Side-chain edits to a minibinder against a Shewanella helix-turn-helix regulator

The starting design was a 92-residue minibinder that set three helices and a loop against its target, a helix-turn-helix transcriptional regulator from Shewanella (possibly a single domain of it).

Starting binder: SRRLRELANLAAAALPAKLIRERRAAGITDRVSRRALRRAIRRLIRAAARAGALRVSPSQEQFALDLLTRRFVRYVRDNGLEDELPGVFLDQ

Target: MTLNENENNLLKELFPTLTPRQLEVMKDFSLGMTTSQLQTKANCSRTAIEKHLADLRAEFGCTSSNEIRTIFLNNVVIKVLQATAINK

A model of the two together, with the target as the first chain:
């Protein structure tokens, strides 16, 4: 599943300390890609994908890869809520 | 606004994946009622408000709930996810 350029720019705003590679892996993983699908898209080994996920866990201070998905979703919804405050 | 629409689209893309993953892990295949979906989204909104230390009025919460519910249903339809989330279109 693919996001447009504006949506990708929003990801950089949400997670400014992440590299473009980290953003792409986090996005794809959070949008539902399995490790196998990430390997195919990134053309890299399972070990390399698992290292990327480990780096994301370390960045966020979490213990499971599923927490990465929760952090992604929570941060997007935080921005939705902030955006609605401008209208109220 | 365009920013709010784009943010809502991001959330709507990630939430179905979360629900599908959770259902697969638990072996759940039942229908997803609109009521159950709205409860899940409301819990998500409240969790996000806590995580961001945001004060969210009841009207703001209701607006976000309606928006994310509509975007969720549209995303499931547009991406052919009905087999993974059965019944979400049938319950109003």
């Amino acid at each position: 599943m693919t996001l447009n350029e504006n949506e990708n720019n929003l990801l950089k705003e949400l997670f400014p300390t992440l590299t473009p590679r980290q953003l792409e892996v986090m996005k794809d993983f959070s949008l539902g890609m399995t490790t196998s699908q990430l390997q195919t898209k990134a053309n890299c080994s399972r070990t390399a994908i698992e290292k990327h996920l480990a780096d994301l866990r370390a960045e966020f201070g979490c213990t499971s890869s599923n927490e990465i998905r929760t952090i992604f979703l929570n941060n997007v919804v935080i921005k939705v809520l902030q955006a609605t405050a401008i209208n109220k | 606004s365009r920013r709010l629409r784009e943010l809502a689209n991001l959330a709507a893309a990630a939430l179905p994946a979360k629900l599908i993953r959770e259902r697969r892990a638990a072996g759940i295949t039942d229908r997803v009622s609109r009521r159950a979906l709205r409860r899940a989204i409301r819990r998500l909104i409240r969790a996000a408000a806590r995580a961001g230390a945001l004060r969210v009025s009841p009207s703001q919460e209701q607006f976000a709930l309606d928006l994310l519910t509509r975007r969720f249903v549209r995303y499931v339809r547009d991406n052919g996810l009905e087999d993974e989330l059965p019944g979400v279109f049938l319950d109003q």

Most contacts fell on a largely hydrophobic helical stretch of the target, from F72 to T84. Binder helix 1 lay against it through L4, L7, L10 and A14, and also reached target L31 and E13. Helix 2 covered target L73, V77 and L81, while the following loop and helix 3 gathered around target L81 and T84.

All structures, and all verdicts on whether binding rose, fell or held, were computed rather than measured. In each round a script edited the incumbent, the best binder so far, and the edits were carried forward only if the variant displaced it.

Round 1 made A11→Y and Y75→I. A11 in helix 1 had only grazed target L73, V76 and V77, and Y75 in helix 3 had rested on target M1. For this variant, predicted affinity declined sharply. Both new residues kept those contacts, while binder L4 lost target A83. A tyrosine may be too bulky so near the target helix, but neither edit was tested alone.

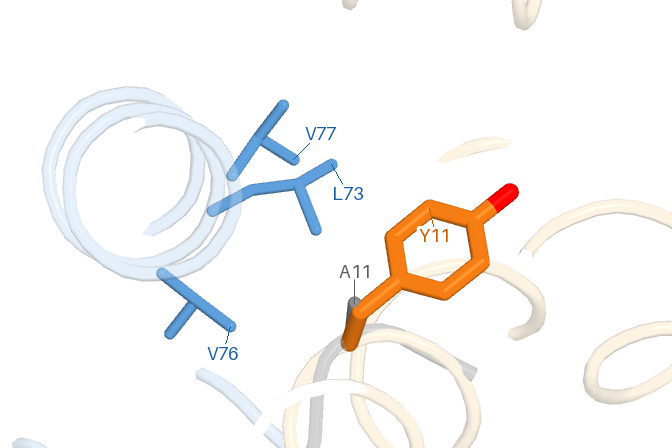
A11→Y beside target L73, V76 and V77, with the old side chain gray, the new one orange and target residues blue. Throughout, dashed lines are the polar contacts of just the one model drawn; the text follows the consensus of the predictions, so the two can differ.

Round 2 paired A11→F, at the same site near target L73, V76 and V77, with I45→K in helix 2, where isoleucine had leaned on target L81. The computed call: far worse. The variant could not be placed reliably on the target. Crowding by the ring, a charge beside a leucine, or both could have been responsible.

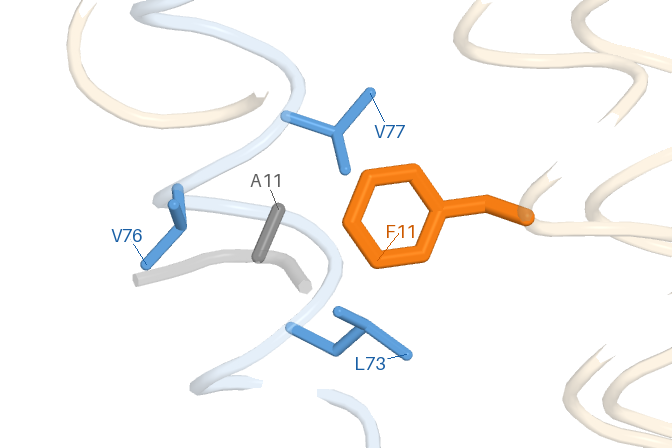
A11→F overlaid on the earlier design's pose, with target L73, V76 and V77.

Round 3 made E6→Q and Q60→V. E6 in helix 1 had hydrogen-bonded to target N6, and Q60 in helix 3 to target T84 and the backbone of L81. It seemed that the pair left predicted affinity higher, and the variant became the incumbent. Q6 now lay against target L10 and V60 against target T84 and A85. Binder F63 gained target K88, while binder L4 lost T84. Nonpolar packing may have been worth more than hydrogen bonds that compete with water, though the credit could not be divided.

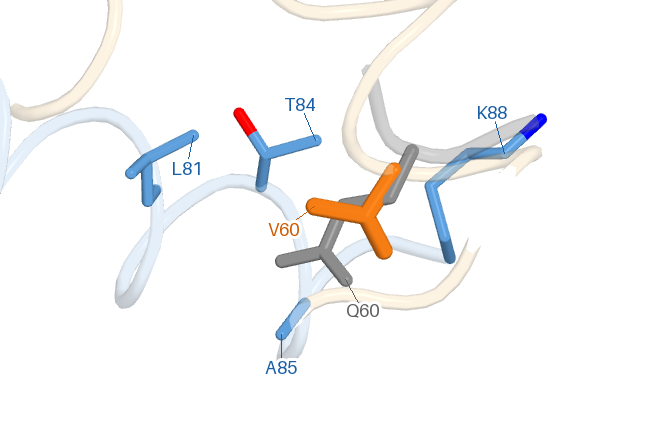
Q60→V with target L81, T84, A85 and K88.

Round 4 tried L44→Q in helix 2, where leucine had covered target L73 and V77. The variant was predicted to bind far less strongly than the incumbent, and no dependable arrangement of the complex emerged. Glutamine probably covered those two hydrophobic residues poorly in this design, although that did not show that the position always needs a nonpolar side chain.

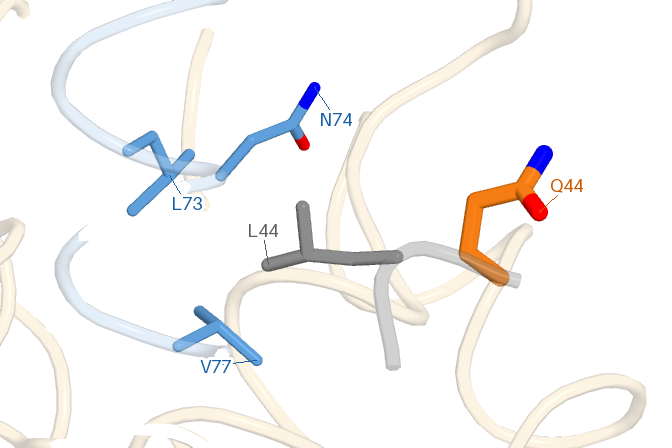
L44→Q overlaid on the earlier design's pose, with target L73, N74 and V77.

Round 5 made F63→R in helix 3, replacing a ring that had touched target T84 and K88. Modelled affinity improved, and the edit was kept. Arginine preserved both contacts and added a hydrogen bond to the backbone of target T84, while binder L10 and A17 gained packing against target L10 and L31 respectively. Its long stem can pack while its tip donates hydrogen bonds, which probably suited the end of the target helix.

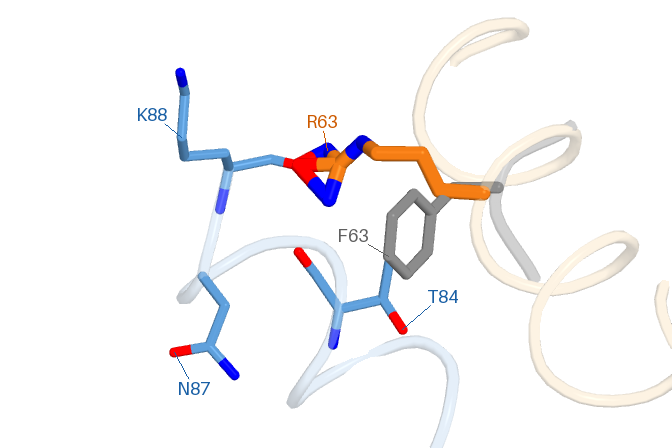
F63→R with target T84, N87 and K88.

Round 6 combined L44→N with R63→F. L44 had sat on target L73 and V77, and R63 had engaged target T84 and K88. The predicted call: far worse. The binder's placement was too uncertain to read contacts from. Undoing the previous gain presumably cost something, and the size of the drop suggested that asparagine at 44 added to it.

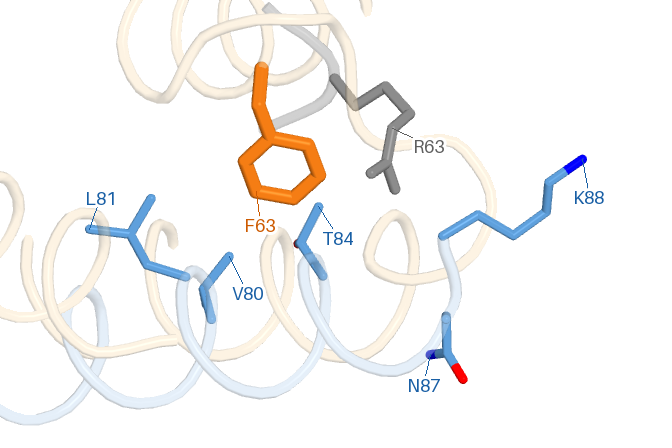
R63→F overlaid on the earlier design's pose, with target V80, L81, T84, N87 and K88.

Round 7 made A13→Y and L15→V in helix 1. A13 had met target L31, and L15 had just brushed target L73. These edits appeared to leave computed affinity lower. Y13 reached target L3 as well as L31, V15 still brushed L73, and binder Q6 and N9 picked up target N6 and E7, but binder L44 lost target V77. The larger residue may have shifted the binder, adding peripheral contacts at the expense of a central one.

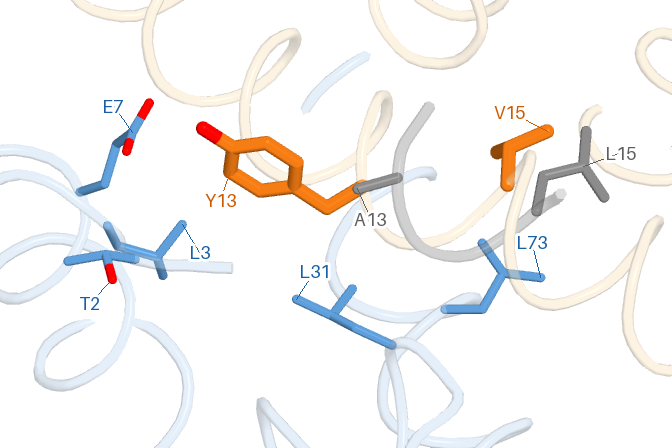
A13→Y and L15→V with target T2, L3, E7, L31 and L73.

Round 8 joined R2→E to R63→F. R2 in helix 1 had scarcely reached target N6, whereas R63 had lain on target T84 and K88 and bonded to the T84 backbone. The variant was expected to bind less strongly than the incumbent. E2 remained marginal, and F63 kept only the packing against T84. Losing the hydrogen bond was the likely cost, in line with round 5, though the charge reversal may have contributed.

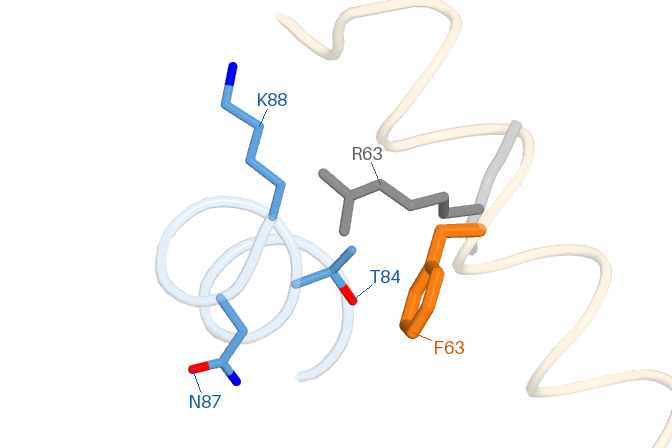
R63→F with target T84, N87 and K88.

Round 9 made L10→N and A64→I. Binder L10 in helix 1 had nestled against target L10 and V76, and A64 in helix 3 had skimmed target V80, L81 and T84. Predicted affinity declined steeply, and no trustworthy binding mode was found. Either a polar amide on a hydrophobic patch or extra bulk at position 64 could have disturbed the fit.

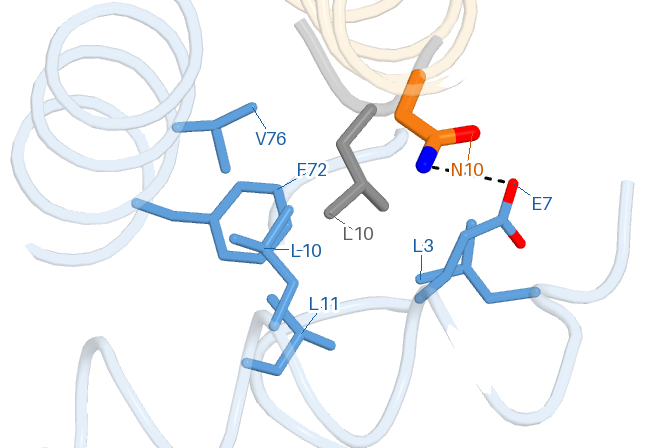
Binder L10→N with target L3, E7, L10, L11, F72 and V76.

Round 10 tried L54→E in the loop after helix 2, where leucine had touched target I78, L81 and Q82. The computed call: no real difference, so the incumbent stayed. Glutamate lay against target Q82 and hydrogen-bonded to it. Binder L4 gained target N87, while binder L10 and L44 lost target L10 and V77. The polar contact may have roughly repaid the lost packing.

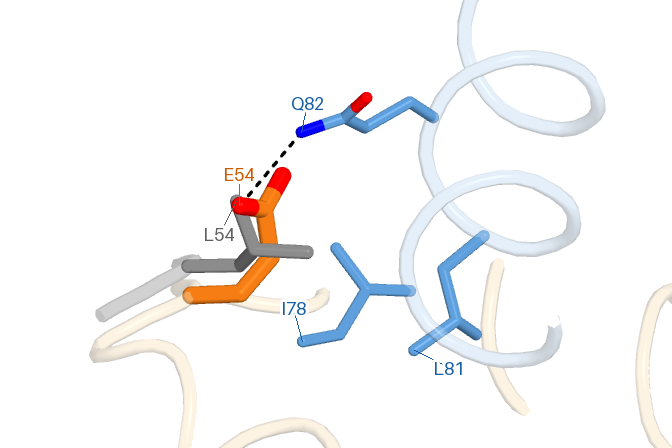
L54→E with target I78, L81 and Q82.

Round 11 made R3→A and L15→P in helix 1. R3 had formed a salt bridge with target E13 while sitting near the like charge of target K79, and L15 had grazed target L73. The pair seemed to leave predicted affinity far lower, with no reliable placement. Alanine cannot make the salt bridge, and proline tends to distort a helix, so either could have done the damage.

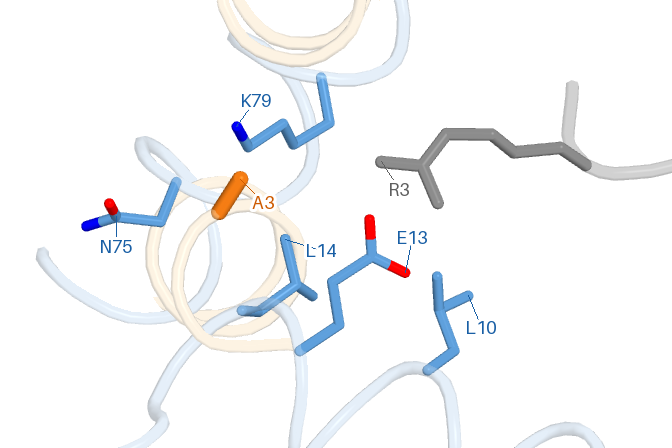
R3→A overlaid on the earlier design's pose, with target L10, E13, L14, N75 and K79.

Round 12 tested A13→V alone, at the alanine facing target L31. The variant was modelled as binding less strongly than the incumbent. Valine touched the same residue, so the contacts did not explain the drop. Its branched side chain suits a helix less well than alanine does, and, like the earlier tyrosine, it may have been too large here.

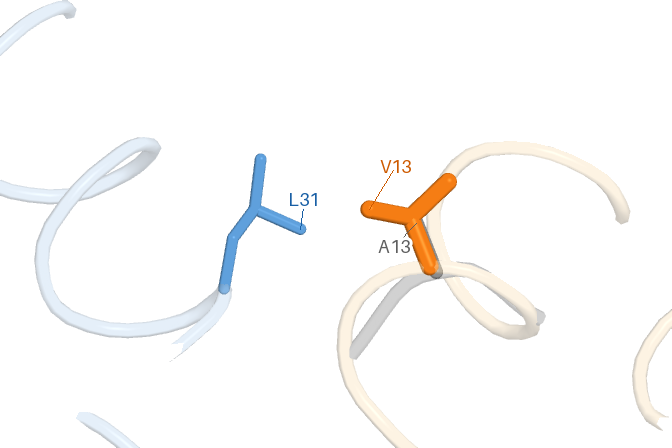
A13→V with target L31.

Round 13 combined A40→F with L54→E. A40 in helix 2 had made no consistent contact with the target, and L54 had rested on target I78, L81 and Q82. Predicted affinity improved, and both edits were carried forward. E54 touched target I78 and hydrogen-bonded to Q82. Binder L4, N9 and L68 gained target N87, E7 and V80 respectively, while binder L44 lost target V77. Since L54→E alone had been neutral, F40 apparently made the difference in this pairing. It had no lasting target contact, so it perhaps acted through the binder's own packing.

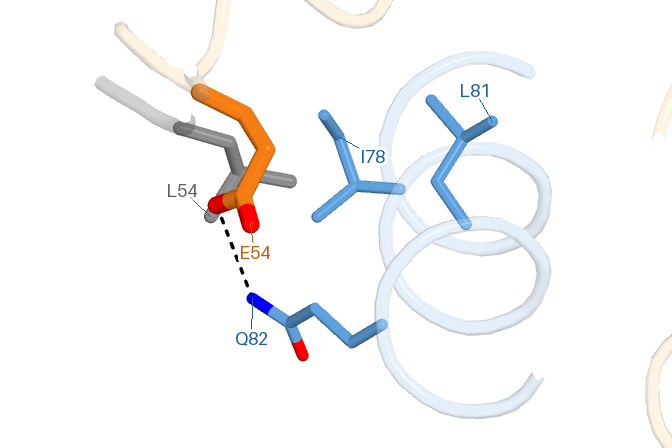
L54→E with target I78, L81 and Q82.

Round 14 made E84→D at a binder loop position with no persistent partner on the target. The predicted call: about the same, and the edit was not kept. Aspartate found no partner either, though binder E54 lost target I78. Shortening a side chain away from the interface, with its charge preserved, probably changed little.

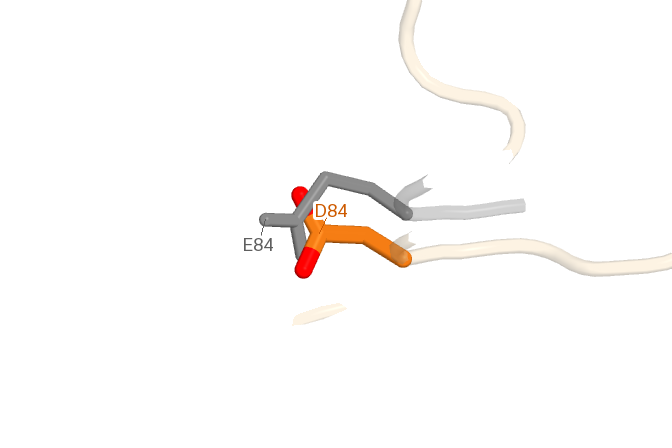
Binder E84→D, with no target residue close enough to draw.

Round 15 made R2→T and L15→K in helix 1. R2 had only brushed target N6, while L15 by now sat against target L73. The edits appeared to leave expected affinity far lower, and the complex had no well-defined arrangement. A lysine charge beside hydrophobic L73 was the more plausible cause, but it was not isolated.

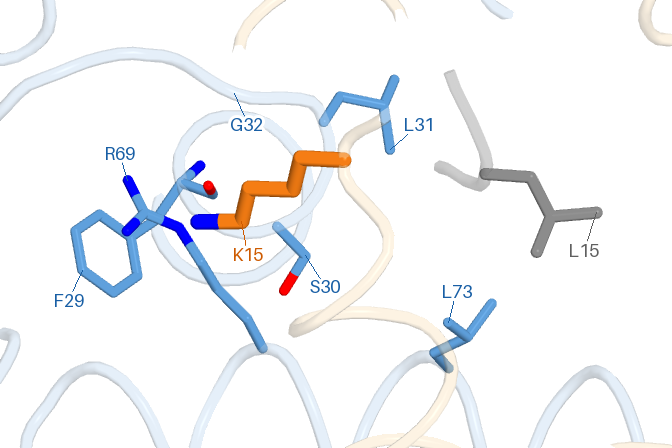
L15→K overlaid on the earlier design's pose, with target F29, S30, L31, G32, R69 and L73.

Round 16 paired P16→A with L44→E. P16 in helix 1 had lacked any regular target contact, and L44 had leaned on target L73. The variant was predicted to bind more strongly than the incumbent and replaced it. A16 likewise had no regular contact, and E44 only skimmed target L73 and V77. Binder A14 gained target L73 and E54 packed against target Q82, while helix 1 lost contacts with target L3, E7 and T84, and its R3 came near target K79. Removing proline may have steadied helix 1. Given the earlier results with glutamine and asparagine, glutamate at 44 may merely have been tolerated in this changed setting, but the contacts did not settle the question.

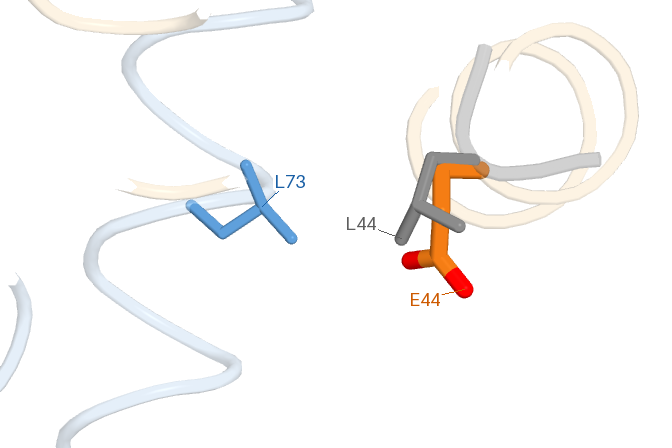
L44→E with target L73.

The round 16 variant was the best overall. It carried E6→Q, P16→A, A40→F, L44→E, L54→E, Q60→V and F63→R, and was predicted to bind far better than the start, with a confidently modelled interface.

Final binder: SRRLRQLANLAAAALAAKLIRERRAAGITDRVSRRALRRFIRREIRAAARAGAERVSPSVEQRALDLLTRRFVRYVRDNGLEDELPGVFLDQ

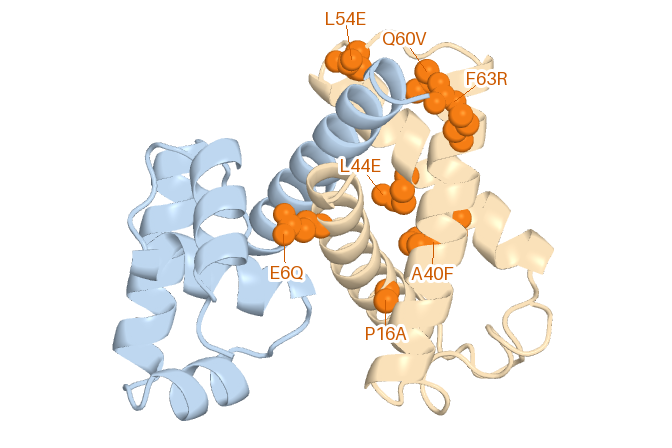
The whole final complex, with the target pale blue, the binder pale orange and side chains that differ from the start as orange spheres.

The predictions favored a hydrophobic binder face along target F72 to A85, carried by L4, L7, L10, A14, L15, I45, A48, V56, V60 and L68, with small alanines at 13 and 17 against target L31. Around that face, the best design kept R3 paired with target E13, used arginine at 63 to hydrogen-bond to the backbone of target T84 and N87, and accepted glutamate at 54 beside target Q82. Phenylalanine at 40 and alanine at 16 accompanied gains from outside the interface.

The predictions disfavored larger residues at binder position 13 and, on the evidence of paired edits only, rings at 11, polar or charged residues at 10, 15 and 45, proline at 15 and loss of R3. Position 44 called for caution, since glutamine alone was very costly and glutamate succeeded only in a later design, alongside P16→A.